# Designing a nanobody against Chromobacterium EsaB

The target is protein EsaB from Chromobacterium, possibly a single domain of it. The site is mostly helical, mixing leucine and alanine surface with charged and polar side chains, and the binder is a 117-residue nanobody (VHH).

Target sequence: MSKAFDPAQTLRWLSRRLASPQWSQGGLALEGALGERPARARRFDDGPTLALRLEAGEDDARRVCLSLAATEEALDDAAYLAGGRLWLLRRYPPCLTETELELLLKQQLALAQLLERKPEGQAAARPLPGSYA

Starting nanobody: QVQLQESGGGLVQAGGSLRLSCAASGSISSNDQLGWYRQAPGKQRELVAVIVGTMILYADSVKGRFTISRDNAKNTVYLQMDSLRPEDTAVYYCNAILGSDITKEYWGQGTQVTVSS

Structure prediction before any mutation:
Amino acid sequence: MSKAFDPAQTLRWLSRRLASPQWSQGGLALEGALGERPARARRFDDGPTLALRLEAGEDDARRVCLSLAATEEALDDAAYLAGGRLWLLRRYPPCLTETELELLLKQQLALAQLLERKPEGQAAARPLPGSYA
Amino acid sequence: QVQLQESGGGLVQAGGSLRLSCAASGSISSNDQLGWYRQAPGKQRELVAVIVGTMILYADSVKGRFTISRDNAKNTVYLQMDSLRPEDTAVYYCNAILGSDITKEYWGQGTQVTVSS
Repeated sequence: MSKAFDPAQTLRWLSRRLASPQWSQGGLALEGALGERPARARRFDDGPTLALRLEAGEDDARRVCLSLAATEEALDDAAYLAGGRLWLLRRYPPCLTETELELLLKQQLALAQLLERKPEGQAAARPLPGSYA
Repeated sequence: QVQLQESGGGLVQAGGSLRLSCAASGSISSNDQLGWYRQAPGKQRELVAVIVGTMILYADSVKGRFTISRDNAKNTVYLQMDSLRPEDTAVYYCNAILGSDITKEYWGQGTQVTVSS
């Protein structure tokens, strides 16, 4: 489809893909989960933002920020700390086709997965979904 | 319902090369997330490489030695592994997120790669 979504349409598209979607701030904010991953979206005229919570906390902040800064594919993505957890924030263009939006979202998810990988020697995390059929 | 099948693993000397293949039973498009993970004995499964559209990400430990690629006409994703080291020894798994449901992951059964010194 070649038709572009504006920021409001983008958030509505996201809400259909989030578990337990909750709107706030008069429809300018959306929260929920992509699978098990907490997500927050905000509507702005110059492009919506989406934040994905990382399985990483305050003690991981230096590692995650350095890894993000070293990742050329991350464009202008940022990491921030909220509620003791790190979040990966991306601003999306204000006009996207559905195909472009799906691509950018999958790219943000892949980056989140890379950033939350812990150095060797840390306690084992749960296996990834689908690992033990 | 998509199935993923890895092949190409085996035993190789350090410094050698292997090429892993992962064939999907269904169509693969450029918007699909395709990747390779590995799990060594006693360690967590870790991301090795992922491709989605034109974006390719590698774990730091394999940058410059491994190359992920895809052939959508054959519904196959590849991992070219060069300059192999004993620490690359692991079971390698193909992973995919297909279509618009980004919460659904598909996994292959894994293929063993053993790098001897």

All structures and binding outcomes here come from computation, not experiment. Numbering is sequential along each chain and follows no antibody scheme.

At the start, the binder's CDR1 and CDR3 meet around target Lys106, CDR2 covers target Gln107, Ala110, Leu111 and Leu114, and the framework forms salt bridges with target Arg117 and Glu120. Each variant is built on, and compared with, the best design so far, called the baseline.

## 1. G53I+L57P

Provided G53I+L57P is present, the binder's hold on the target is predicted to loosen greatly. In the baseline's CDR2, Gly53 grazes target Leu103, while Leu57 rests against target Glu73, Ala110, Leu111 and Leu114. The variant has no reliable bound model and is dropped. Either added bulk or proline's constrained backbone could be responsible.

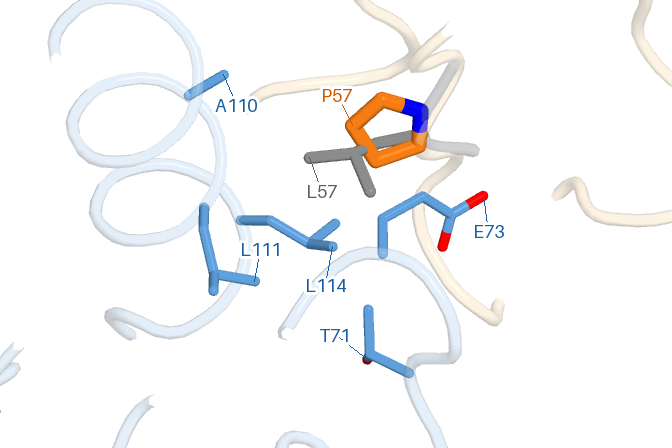
L57P near target Thr71, Glu73, Ala110, Leu111 and Leu114, with the old side chain gray, the new one orange and target residues blue. The close-ups each come from a single predicted structure, whose polar contacts are dashed; the text goes by what most predictions agree on, which may be fewer bonds.

## 2. L98S

In a word, the prediction for L98S is worse, and by a wide margin. Binder Leu98, in CDR3, only brushes target Lys106, yet with serine the nanobody cannot be placed confidently. Leucine may support the loop's shape, and it stays.

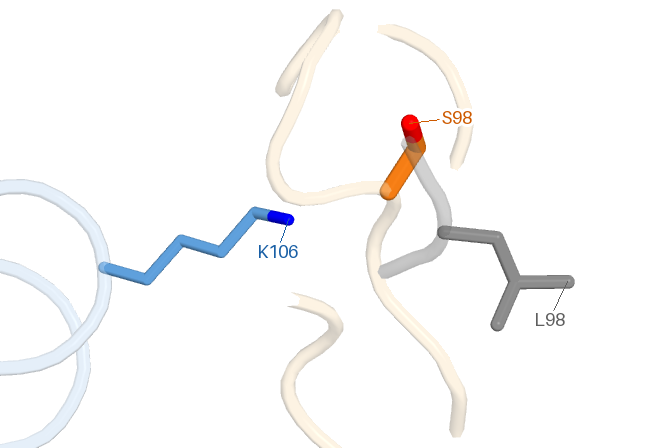
L98S laid onto the baseline pose, beside target Lys106.

## 3. Y58V

The binder is changed by Y58V, and what follows is a predicted enhancement of binding. Tyrosine and valine at this CDR2 position both make only marginal contact with target Leu114, so the contacts do not explain the gain. Y58V enters the baseline.

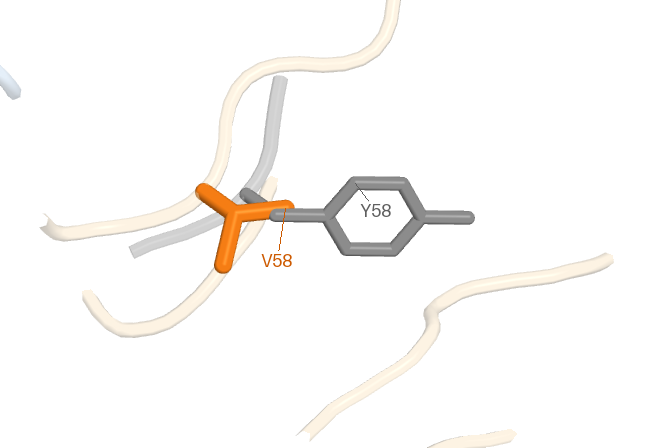
Y58V, with no target residue close enough to draw.

## 4. L57S

Flagging L57S: the modelled binding is probably far looser than the baseline's. Binder Leu57 covers the nonpolar patch of target Ala110, Leu111 and Leu114, and no convincing complex emerges with serine. A small polar side chain presumably cannot fill this space. Leu57 is retained.

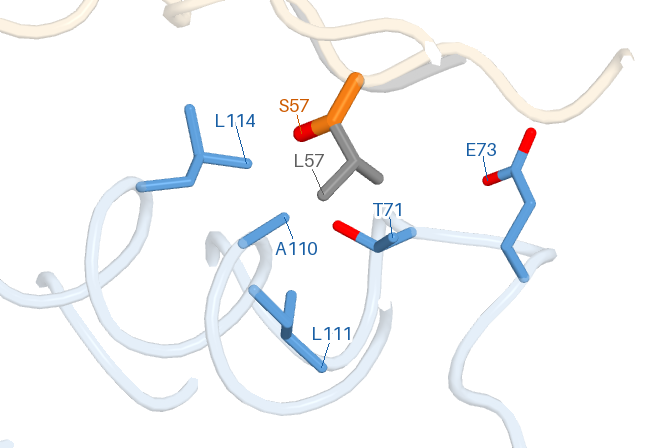
L57S laid onto the baseline pose, near target Glu73, Ala110, Leu111 and Leu114.

## 5. Q33L+S100F

With Q33L+S100F, the binder is expected to bind the target more strongly. In CDR1, the baseline's Gln33 skims target Lys106, Ala110 and Gln113, whereas leucine settles against Lys106, Leu109 and Ala110. In CDR3, Ser100 hardly reaches target Glu102, whereas phenylalanine lies against target Trp13, Glu98 and Glu102 and makes a backbone hydrogen bond to Arg17.

Elsewhere, binder Asn31 gains a hydrogen bond to the backbone of target Thr99. Binder Asp32 and Glu46 approach like charges on target Glu102 and Glu120, respectively, and Glu46 loses its packing against target Arg117. Burying more nonpolar surface plausibly outweighs these costs, though neither substitution can be credited alone. Both carry forward.

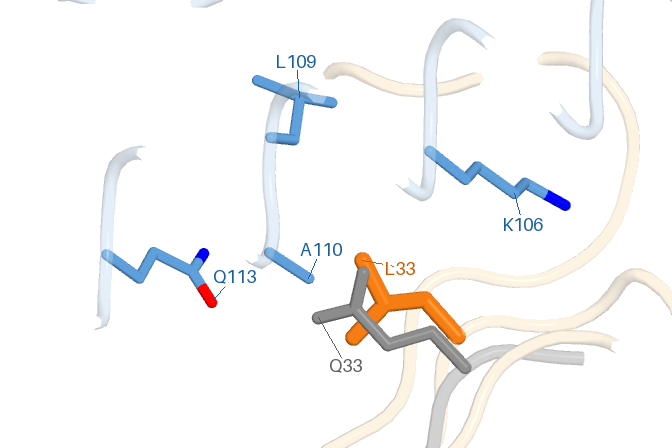
Q33L beside target Lys106, Leu109, Ala110 and Gln113.

## 6. I97V

Provided I97V is present, the binder's modelled grip loosens. Either side chain at this CDR3 position merely grazes target Lys106. The losses lie elsewhere: binder Asn31 gives up its hydrogen bond to target Thr99, and binder Leu33 and Leu57 ease away from target Ala110 and Glu73, respectively. Isoleucine may help position the neighboring loops, and it is kept.

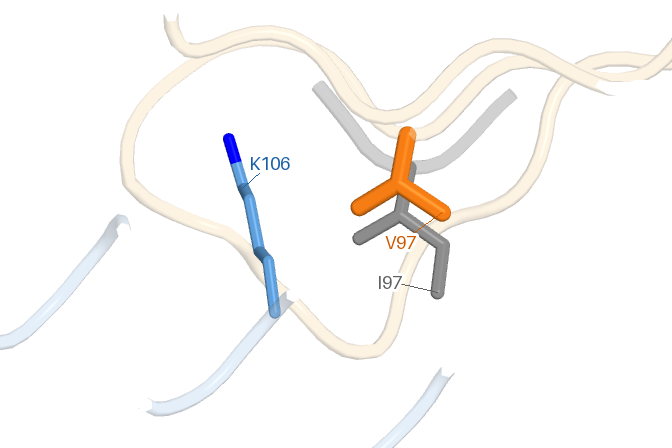
I97V beside target Lys106.

## 7. D32N

Summed up in a word, D32N is computed to be worse. Binder Asp32, in CDR1, forms a salt bridge with target Lys106 while sitting near the like charge of target Glu102. Neutral asparagine keeps no consistent target contact, and the binder docks differently. The salt bridge seems to be worth more than the repulsion costs, so Asp32 remains.

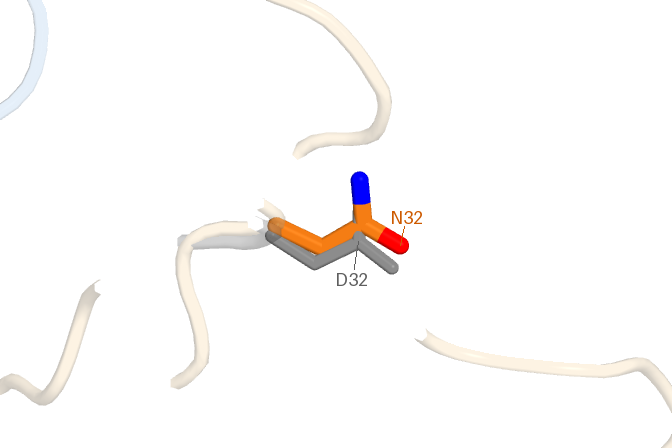
D32N with the old binder laid onto the new pose and no target residue near enough to draw.

## 8. A59P

The binder takes A59P, and predicted binding improves. In CDR2, Ala59 leans on target Arg117; proline keeps that contact and also reaches target Leu114. Its ring adds nonpolar surface and may steady the backbone. This variant becomes the baseline.

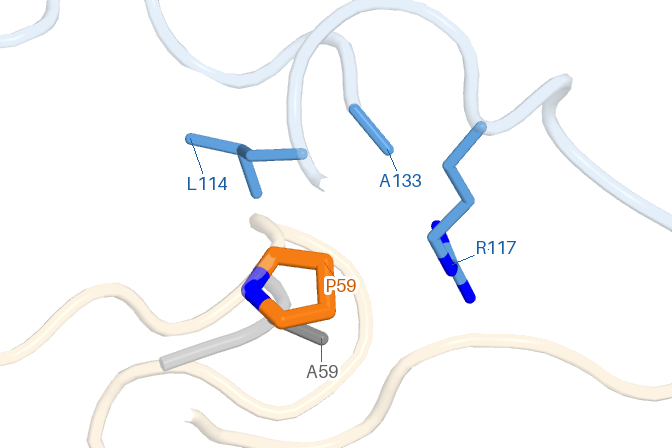
A59P near target Leu114, Arg117 and Ala133.

## 9. L98Y

Flagging L98Y: the prediction is that it probably binds much more loosely than the baseline. Tyrosine, like leucine, has little contact with target Lys106. Binder Arg45 and Trp107 pick up target Leu128 and Pro129, while binder Leu47 and Ile102 lose their packing on target Gln113 and Arg17, respectively. Together with L98S, this suggests that CDR3 depends on leucine's particular size and nonpolar shape. The variant is dropped.

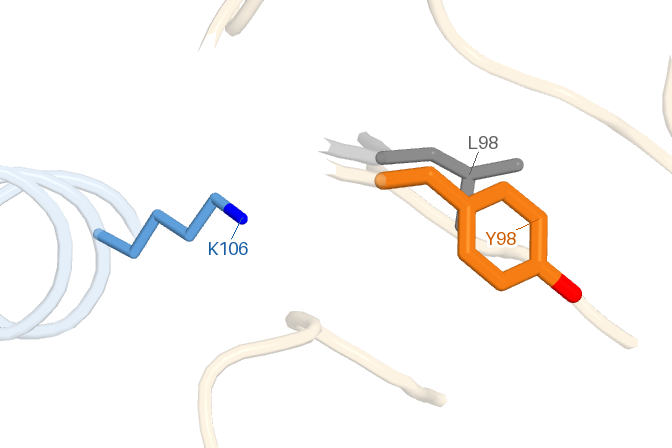
L98Y beside target Lys106.

## 10. G99L+F100K

With G99L+F100K, the binder is expected to bind far less strongly. In the baseline's CDR3, Gly99 and Phe100 make backbone hydrogen bonds to target Lys106 and Arg17, respectively, and the ring lies against target Glu98 and Glu102. Although lysine might seem suited to those acids, no dependable bound structure results. Crowding by leucine or loss of the ring could each explain this, and neither substitution is kept.

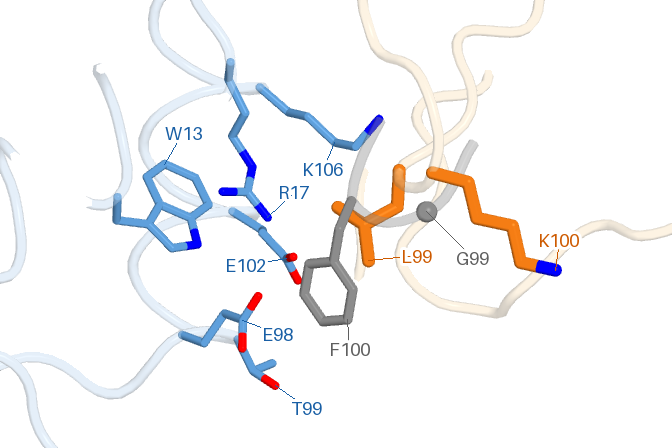
G99L+F100K among target Trp13, Arg17, Glu98, Thr99, Glu102 and Lys106.

## 11. E105H

Provided E105H is present, the binder's predicted hold stays about the same. Binder Glu105, in CDR3, just brushes target Gln113, and histidine finds no lasting partner, consistent with a peripheral position. Binder Ile102 loses its packing against target Arg17 at little apparent cost. The baseline is unchanged.

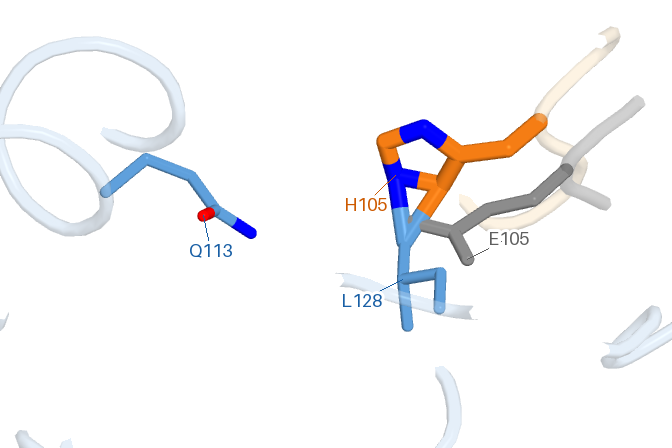
E105H near target Gln113 and Leu128.

## 12. L57I

The one-word forecast for L57I is worse, and the drop is large. Isoleucine still meets target Ala110, Leu111 and Leu114 but no longer rests on Glu73. Binder Ile102 gains target Leu109 and loses Arg17, a loss tolerated in variant 11. Branching next to the backbone may spoil the fit, though these modest contact changes do not fully explain the size of the effect. Leu57 stays.

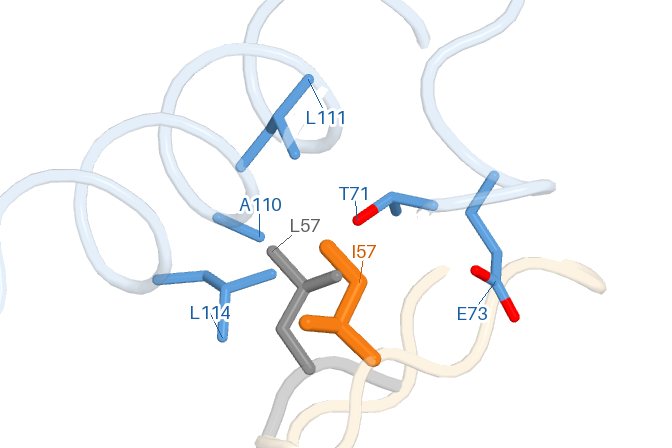
L57I near target Thr71, Glu73, Ala110, Leu111 and Leu114.

## 13. L98D

The binder is changed by L98D, and what follows is a severe impairment of computed binding. Leucine's slight contact with target Lys106 might suggest room for a salt bridge, but aspartate yields no trustworthy placement. As with serine and tyrosine, the likely cost is lost support for CDR3. The baseline keeps Leu98.

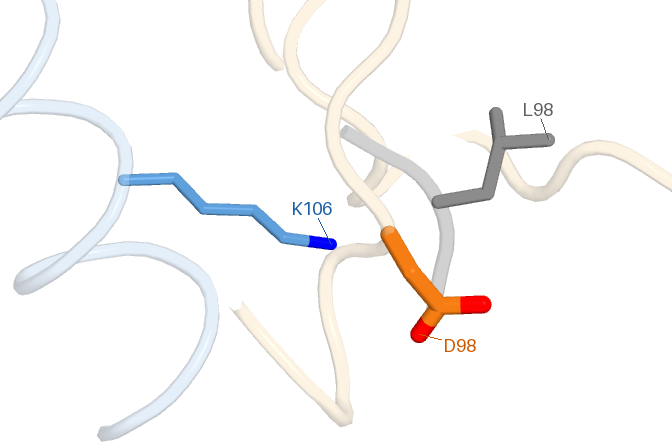
L98D laid onto the baseline pose, beside target Lys106.

## 14. I56H

Flagging I56H: its modelled binding is probably indistinguishable from the baseline's. Both residues at this CDR2 position only skim target Glu73, which may be why the swap matters little. Binder Leu33 gains packing on target Leu109, while binder Ile102 loses it on target Arg17. The substitution is not carried forward.

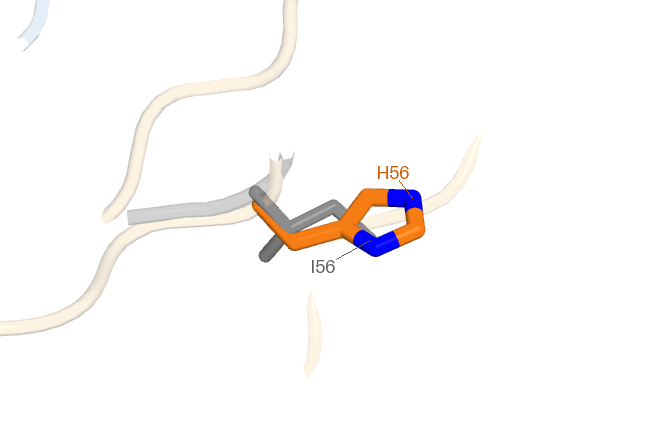
I56H, with no target residue close enough to draw.

## 15. T103G

With T103G, the binder is predicted to bind more strongly. In CDR3, Thr103 sits against target Leu34 and Gly35, whereas glycine forms a backbone-to-backbone hydrogen bond with Gly35. Binder Phe100 and Ile102 both gain packing on target Trp13, as does binder Leu33 on target Leu109. Removing the side chain plausibly lets the loop settle closer. T103G joins the baseline.

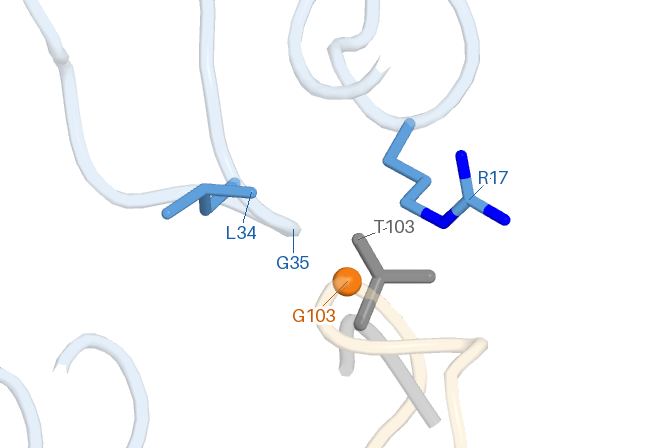
T103G near target Arg17, Leu34 and Gly35.

## The resulting design

The best design carries Q33L+Y58V+A59P+S100F+T103G. It is predicted to bind far better than the start, with a confidently modelled interface.

Final sequence: QVQLQESGGGLVQAGGSLRLSCAASGSISSNDLLGWYRQAPGKQRELVAVIVGTMILVPDSVKGRFTISRDNAKNTVYLQMDSLRPEDTAVYYCNAILGFDIGKEYWGQGTQVTVSS

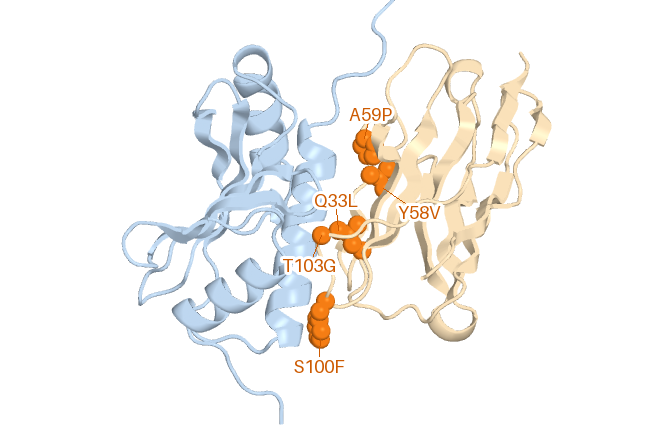
The whole final complex, with the target pale blue, the binder pale orange and side chains that differ from the start as orange spheres.

## What EsaB wants from a binder

The predictions favor closely fitted nonpolar side chains along the target helix from Lys106 to Leu114, supplied by binder Leu33, Leu47, Val50, Val52, Leu57 and Pro59. Around target Lys106, they favor an acid at binder position 32, alongside backbone hydrogen bonds from Asn31 and Gly99. In CDR3, the preferred arrangement puts aromatic Phe100 and aliphatic Ile102 against target Trp13, with Gly103 close to the backbone of target Gly35. The evidence for Leu33 and Phe100 applies to them as a pair.

The predictions also favor binder Val58, Ile97 and Leu98 despite their scant target contact, while positions 56 and 105 tolerate histidine without benefit. They argue against serine or even isoleucine at 57, neutralizing Asp32, shortening Ile97, putting a polar, charged or aromatic residue at 98, and the combinations G53I+L57P and G99L+F100K.